Student: The target is a PsbP C-terminal domain-containing protein from Pseudomonadota, with this sequence: MRLSPLLFIALLFFAQGAQADIEKIAIPTKNGMSSYWWPKLPSVAGWHQDQDSSFRYSVNALTLDNVMFSNAETVMYAKASFKPRIPEIKSLEMLIENDKEDFLKNFPGVEIQETQSLTTADGKQFKSFTYFSKGAGNWERVTYGEEGEFFLIFTISSRSKAGYDANVRAYEKLIELYKEQP

The starting minibinder is: DEDDEDLTKDELRRKIIEYLKLIQAKNKNFPLLFFIRPILSNQDSDILRKWLKDVKKMYANDDDFDIDDE

Backbone model:
Amino acid sequence: MRLSPLLFIALLFFAQGAQADIEKIAIPTKNGMSSYWWPKLPSVAGWHQDQDSSFRYSVNALTLDNVMFSNAETVMYAKASFKPRIPEIKSLEMLIENDKEDFLKNFPGVEIQETQSLTTADGKQFKSFTYFSKGAGNWERVTYGEEGEFFLIFTISSRSKAGYDANVRAYEKLIELYKEQP
Amino acid sequence: DEDDEDLTKDELRRKIIEYLKLIQAKNKNFPLLFFIRPILSNQDSDILRKWLKDVKKMYANDDDFDIDDE
């Protein structure tokens, strides 16, 4: 009987790869409790969670050490979208196209370009795009992926190209360390 | 505030962004663009209504960005 040992090995790999923590945050509203989600994020040197801003804006928000979100030149943040709550979004590709369309509608001069994909610590390859709105003073990179019943969206956003260029490698490292094996 | 109950998600997003632009016109250092993507991607009308209420209050109270004082 050899099938049981193979299943045991497969379960160990699956269990080890399912360490990503997506936090559910409940918030009281006029009509009862609502929820949103974000991924827990690995540590990146020189950056920290701005917890007050994270809860205020419903994203897991990071700033450089000793910098508040409100005063930052460049920030990073992540969110998770629970697929059963958005059944009209049928795929990751549809999520990405809707995000592009919404941003273009609000910033018609934005230049959107696909850039190098990023690979997480557990080996998932996430698609990445730059959103540069030079006229609006906004330089972003957005990376999209999936984990279980969630879409994951990771963003770096900067008010200056120099701030973007100085920090985009920390953003790449954040995603490359995502779901790092303990 | 009662009128906000009938707004679609897109209408709520548009109004929130309008208020953020008004706040930025009063304070050039207000980081409007950090909030656009979270707002556009939020799929919960109750959270969007709460944000709309918050930005109206922030605009009326002349707070620049430090609304945690209130």

Every structure and binding outcome here is computed from modelled interfaces rather than measured.

Give me a call on R37→K in the binder: keep, cut, or indifferent?

Tutor: Cut; predicted binding worsens. The binder's helical R37 forms salt bridges with the target's D99 and E140 while lying against F103, Y131, V142 and T155. Lysine retains much of the greasy contact and adds target Y77, but loses the salt bridges. Charge alone seems insufficient: arginine's longer reach and broad guanidinium group probably let it span the acids. The starting design remains the current lead.

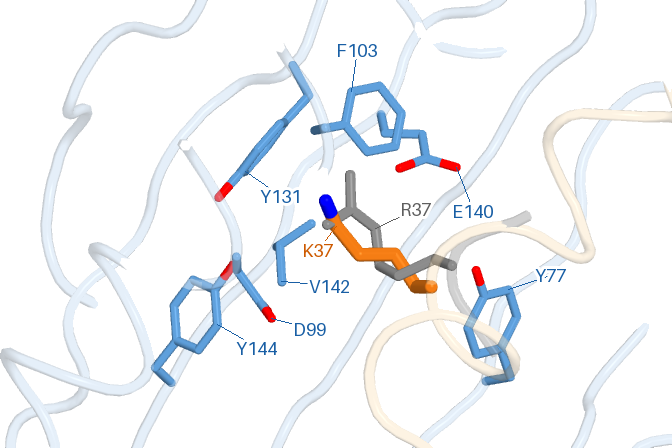
R37→K near target D99, F103, Y131 and E140, with the old side chain gray, the new one orange and target residues blue. Only one of the repeated predictions is pictured each time, with dashes for its possible hydrogen bonds; the text goes by what most predictions agree on, which may be fewer bonds.

Student: What's the likely effect of L33→N with W51→G?

Tutor: Likely no real change, so neither is carried forward. The binder's L33 rests against target F107, A136 and N138. Asparagine gives up F107 but hydrogen-bonds to the backbone of A136 and G137, perhaps a fair trade. In another binder helix, glycine removes W51's contact with target Y57. The pair looks tolerated, though one effect could mask the other.

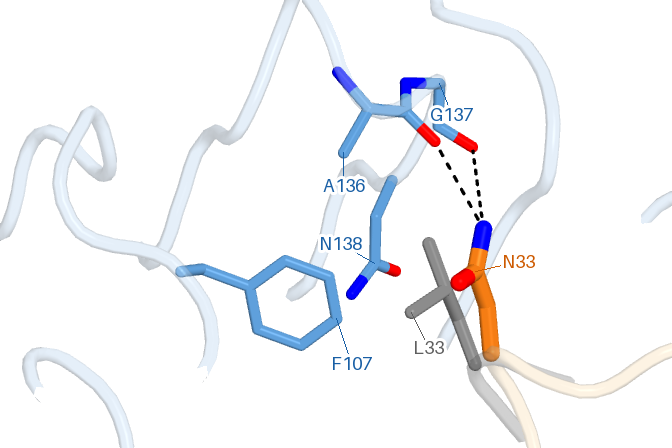
L33→N beside target F107, A136, G137 and N138.

Student: Does binding survive I17→N with D44→I intact?

Tutor: No, it is predicted to weaken, and both are dropped. The binder's helical I17 only grazes target N106, and asparagine loses that touch. In a binder loop, D44 hydrogen-bonds to target S34; isoleucine cannot, and leans on R85 instead. Binder D46 picks up the bond to S34, but R37 slips from target Y131, V142 and T155. That disturbance may explain the loss, though either mutation could cause it.

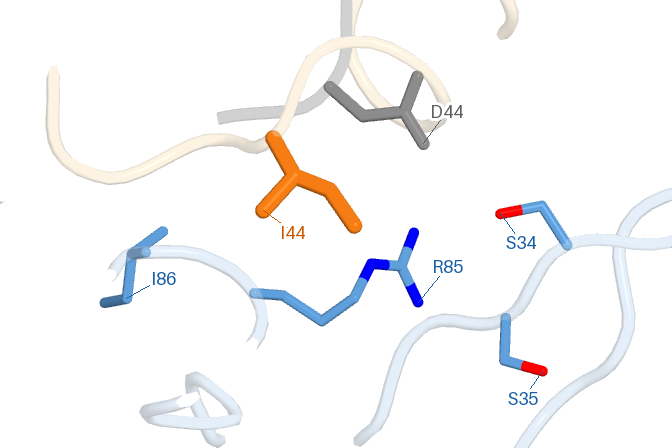
D44→I near target S34, R85 and I86.

Student: State whether F30→M is favourable or unfavourable for binding.

Tutor: Neither; it looks neutral in the model. Both side chains merely brush target R159 from a binder loop, so the ring probably contributes little there. Binder F34 gains a backbone hydrogen bond to target Y77 without evident benefit. The current lead is unchanged.

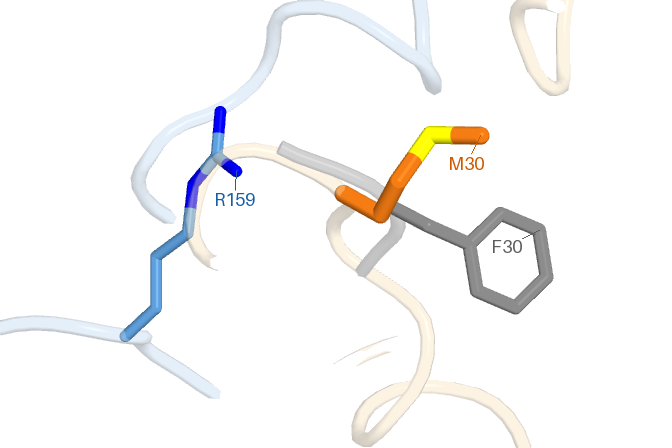
F30→M next to target R159.

Student: What's the effect of S41→T with K53→R on binding to the target?

Tutor: Positive, by prediction, and this variant becomes the current lead. The binder's S41, at the end of the helix carrying R37, makes a backbone hydrogen bond to target K79. Threonine preserves it, adds side-chain hydrogen bonding, and nestles against K79 and I153. Its extra methyl plausibly fills a small space while the hydroxyl remains available. Binder position 53 goes from no lasting contact to skimming target K30. The contacts point toward threonine, but this step doesn't separate the mutations.

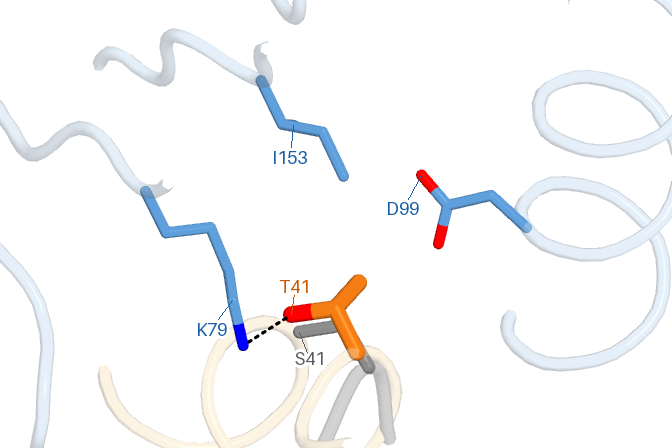
S41→T among target K79, D99 and I153.

Student: Is binding to the target diminished in the variant with F35→Q and T41→K?

Tutor: Yes, the prediction is far worse, and both are discarded. The model cannot place this binder reliably, so there are no new contacts to interpret. In the current lead, F35 sits against the target's aromatic Y57 and F69, which polar glutamine would probably suit poorly. Lysine at 41 would bring a long, positive side chain beside target K79. Either could be damaging.

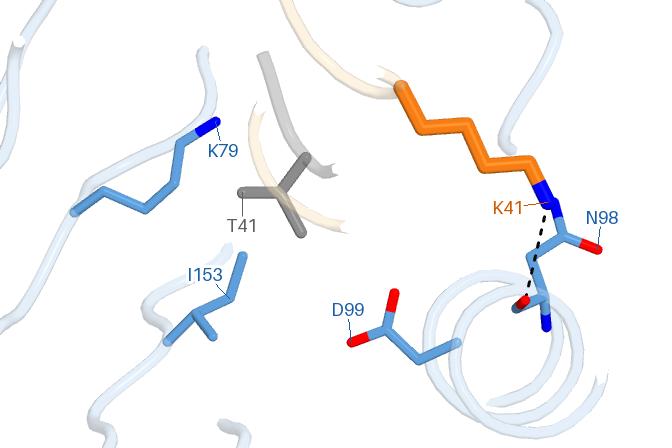
T41→K with target K79, D99 and I153.

Student: Keep, cut, or indifferent on P38→E with R53→I?

Tutor: Cut; computed binding worsens sharply. The binder's helical P38 fits against target V59 and Y77. Glutamate gains a salt bridge to K79 but leaves Y77. Meanwhile, binder R37 loses its bridge to target D99, and T41 its backbone bond to K79. Isoleucine at 53 gives up only a faint touch on target K30. My inference is that a charged group in proline's compact spot unsettles its neighbours, and the new salt bridge cannot compensate.

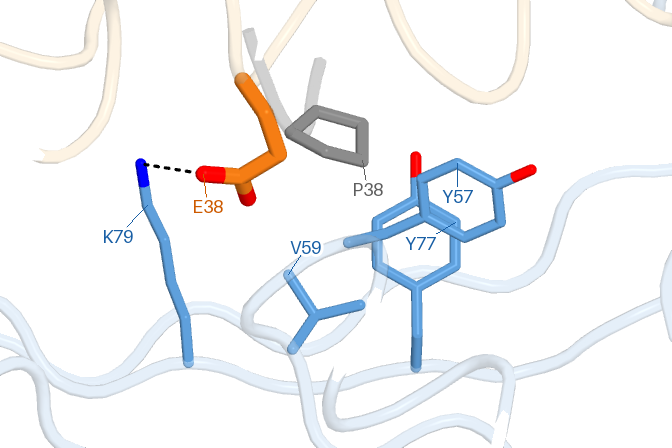
P38→E near target V59, Y77 and K79.

Student: What's the likely effect of L33→Y?

Tutor: Likely a gain in binding, and it joins the current lead. Before this step, the binder's leucine touches target F107 and N138. Tyrosine keeps those and also reaches F103, S133 and A136. A large ring with a polar tip seems well matched to this mix of aromatic and polar residues. Elsewhere, binder K21 gains a hydrogen bond to the backbone of target N106. Since the earlier asparagine variant held up, this position appears to tolerate a smaller residue while rewarding fuller coverage.

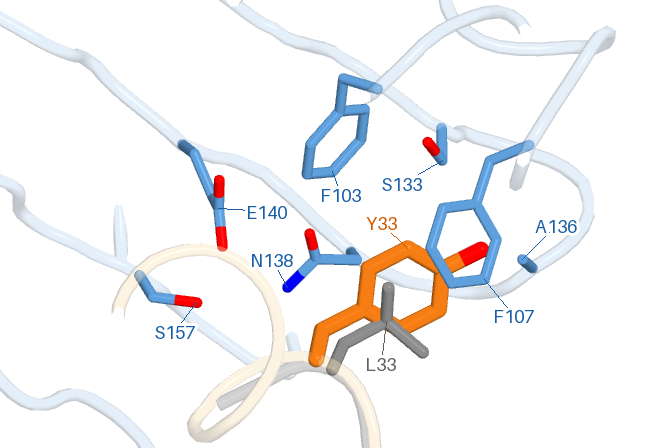
L33→Y among target F103, F107, S133, A136 and N138.

Student: Does binding survive P38→Y with D68→W intact?

Tutor: No, the modelled binding weakens greatly, so the current lead stands. Tyrosine at binder position 38 touches target S58 and V59 but loses Y77, while binder F34 pulls away from target A72 and R159. In the binder's tail, tryptophan replaces D68's glancing contacts with a firmer hold on target R56, including a backbone hydrogen bond. Both variants that replace P38 fare badly, suggesting that its small, rigid ring matters, although each carries another mutation.

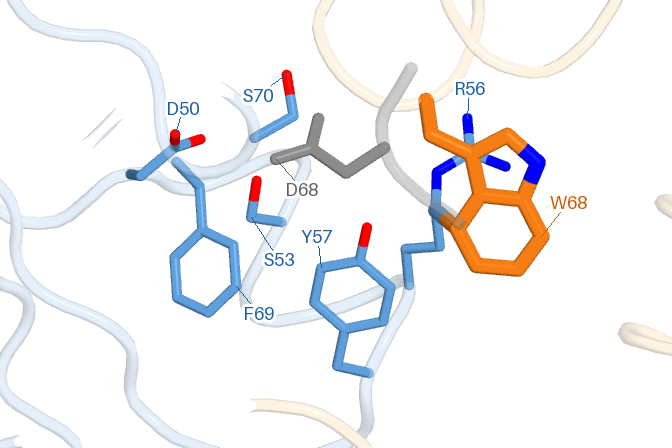
D68→W near target S53, R56, Y57 and S70.

Student: Is R53→M favourable or unfavourable for binding?

Tutor: Neither; the prediction is neutral, and arginine stays. The binder's R53 now lies against target K30, putting like charges close together. Methionine removes both the contact and the possible repulsion. Arginine thus looks dispensable, which strengthens the case that T41 drove the earlier gain and that glutamate at 38, more than isoleucine at 53, drove that pair's loss.

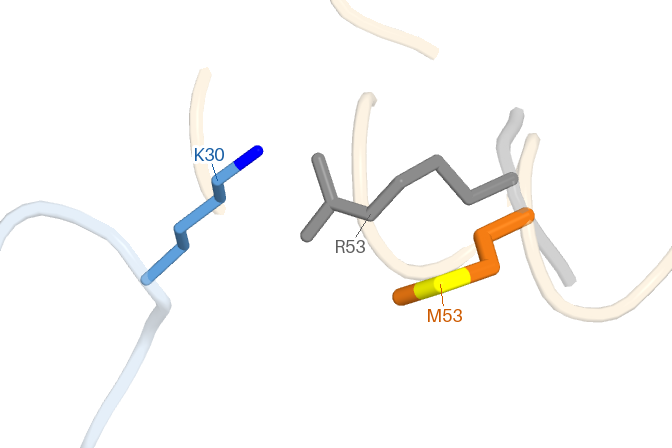
R53→M near target K30.

Student: What does I47→V do to binding?

Tutor: Neutral, as computed, so it isn't adopted. The binder's helical I47 rests on the target's strand residues I27 and S34. Valine, shorter by a carbon, only just reaches them. Binder D44 also loses a salt bridge to target R85, and T41 its contact with I153. The contacts don't explain why these losses cost so little.

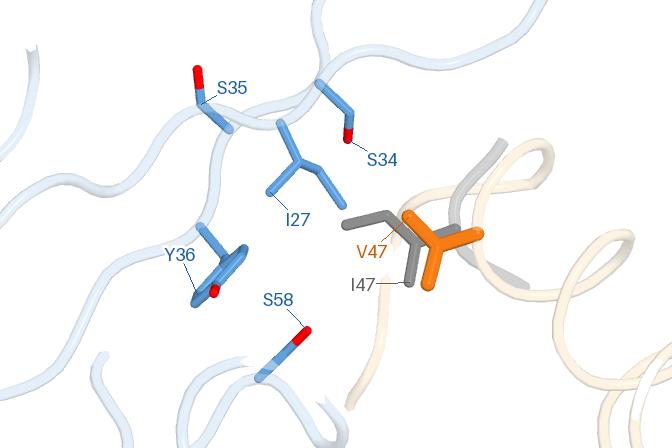
I47→V beside target I27, S34 and Y36.

Student: Is binding diminished in the variant with K21→R and R53→Y?

Tutor: No, it is predicted to be undiminished, though no better, and the current lead stays. Arginine at binder position 21 preserves lysine's hydrogen bond to the backbone of target N106, as either can donate to a carbonyl, but loses contact with F107. Tyrosine at 53 finds no stable partner. Binder Y33 also loses target F103 and S133, so those particular contacts may not be the whole reason for its benefit.

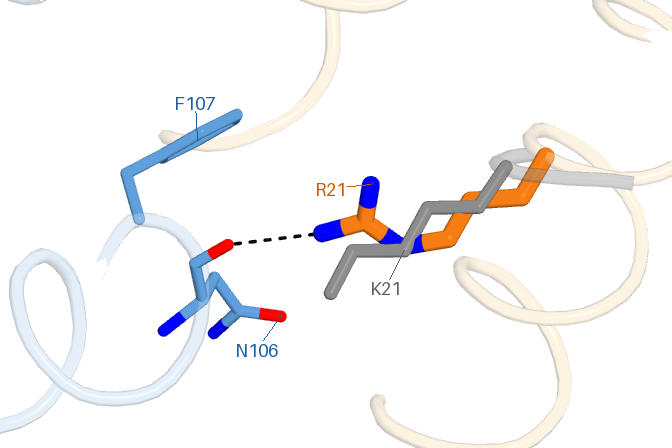
K21→R beside target N106 and F107.

Student: Your call on I67→V with D68→G: keep, cut, or indifferent?

Tutor: Indifferent; predicted binding is flat, and neither is retained. In the binder's tail, I67 touches target Y57, while D68 skims S53, R56, Y57 and S70. The smaller replacements hold on to none of these, which suggests that this loop adds little grip.

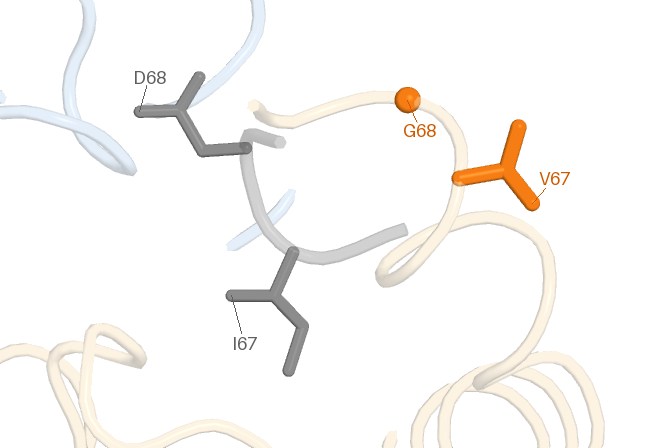
I67→V and D68→G, with the old binder laid onto the new pose and no target residue close enough to be drawn.

Student: What would you expect from D1→F with E70→W?

Tutor: Likely no real change in binding, leaving the current lead in place. Binder position 1 has no persistent target contact with either residue. At the opposite end, E70 sits near the similarly charged target D52, whereas tryptophan settles against Y57. That sounds helpful, but a chain end may be too mobile to profit from it.

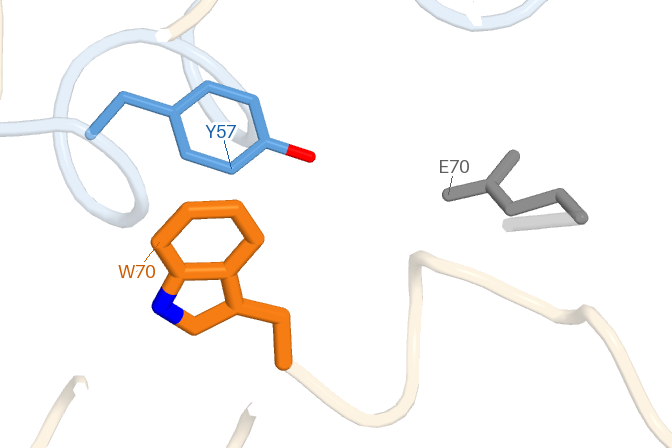
E70→W near target Y57, with the old binder laid onto the new pose.

Student: Does binding survive D1→S with D66→F intact?

Tutor: Yes, intact in the model, but without a gain, so neither is kept. Serine at binder position 1 stays clear of the target, as aspartate does. Phenylalanine at 66 exchanges a faint contact with target R56 for a hydrophobic one with M68. Again, an aromatic contact from the tail seems to buy little.

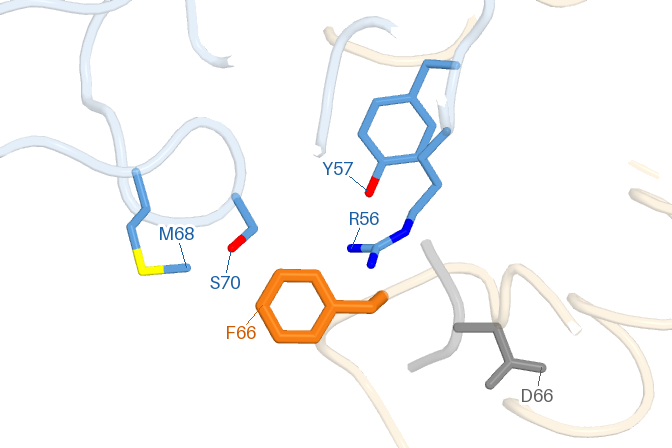
D66→F near target R56 and M68.

Student: Which design comes out best overall?

Tutor: The one carrying L33→Y, S41→T and K53→R. Its predicted binding is far better than the starting design's, and its interface is modelled with confidence: DEDDEDLTKDELRRKIIEYLKLIQAKNKNFPLYFFIRPILTNQDSDILRKWLRDVKKMYANDDDFDIDDE

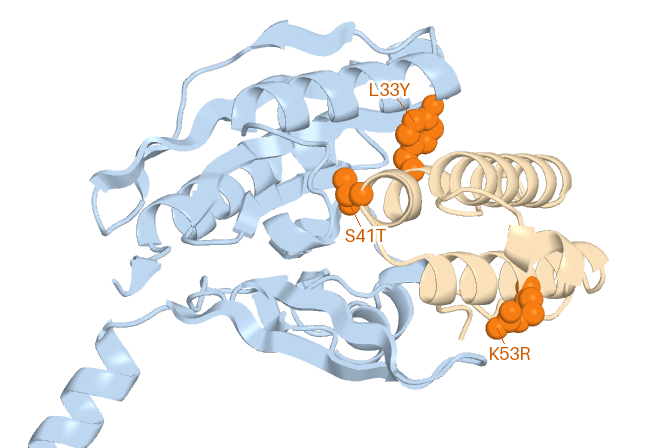
The final complex, with the target pale blue, the binder pale orange and side chains that differ from the start as orange spheres.

Student: What does this target want from a binder?

Tutor: The predictions favor an interface centred on the binder helix running through positions 33 to 41. They favor tyrosine at 33, against target F103, F107 and their polar neighbours, and arginine at 37, bridging target D99 and E140. Compact proline at 38 appears to suit target V59 and Y77, and threonine at 41 offers both hydrogen bonding and a snug fit by target K79 and I153.

Hydrophobic residues complete that face: binder F34 and F35 meet the patch around target F69, and binder I36 and L40 meet target F103. Of these, only F35 is ever mutated, and only in a pair, so their importance is inferred mainly from contacts.

The predictions argue against lysine at 37 and, less cleanly because the mutations are paired, against bulk or charge at 38, F35→Q with T41→K, and I17→N with D44→I. Binder positions 30, 47 and 53 and the chain ends look tolerant, but extra contacts from the tail bring no predicted gain.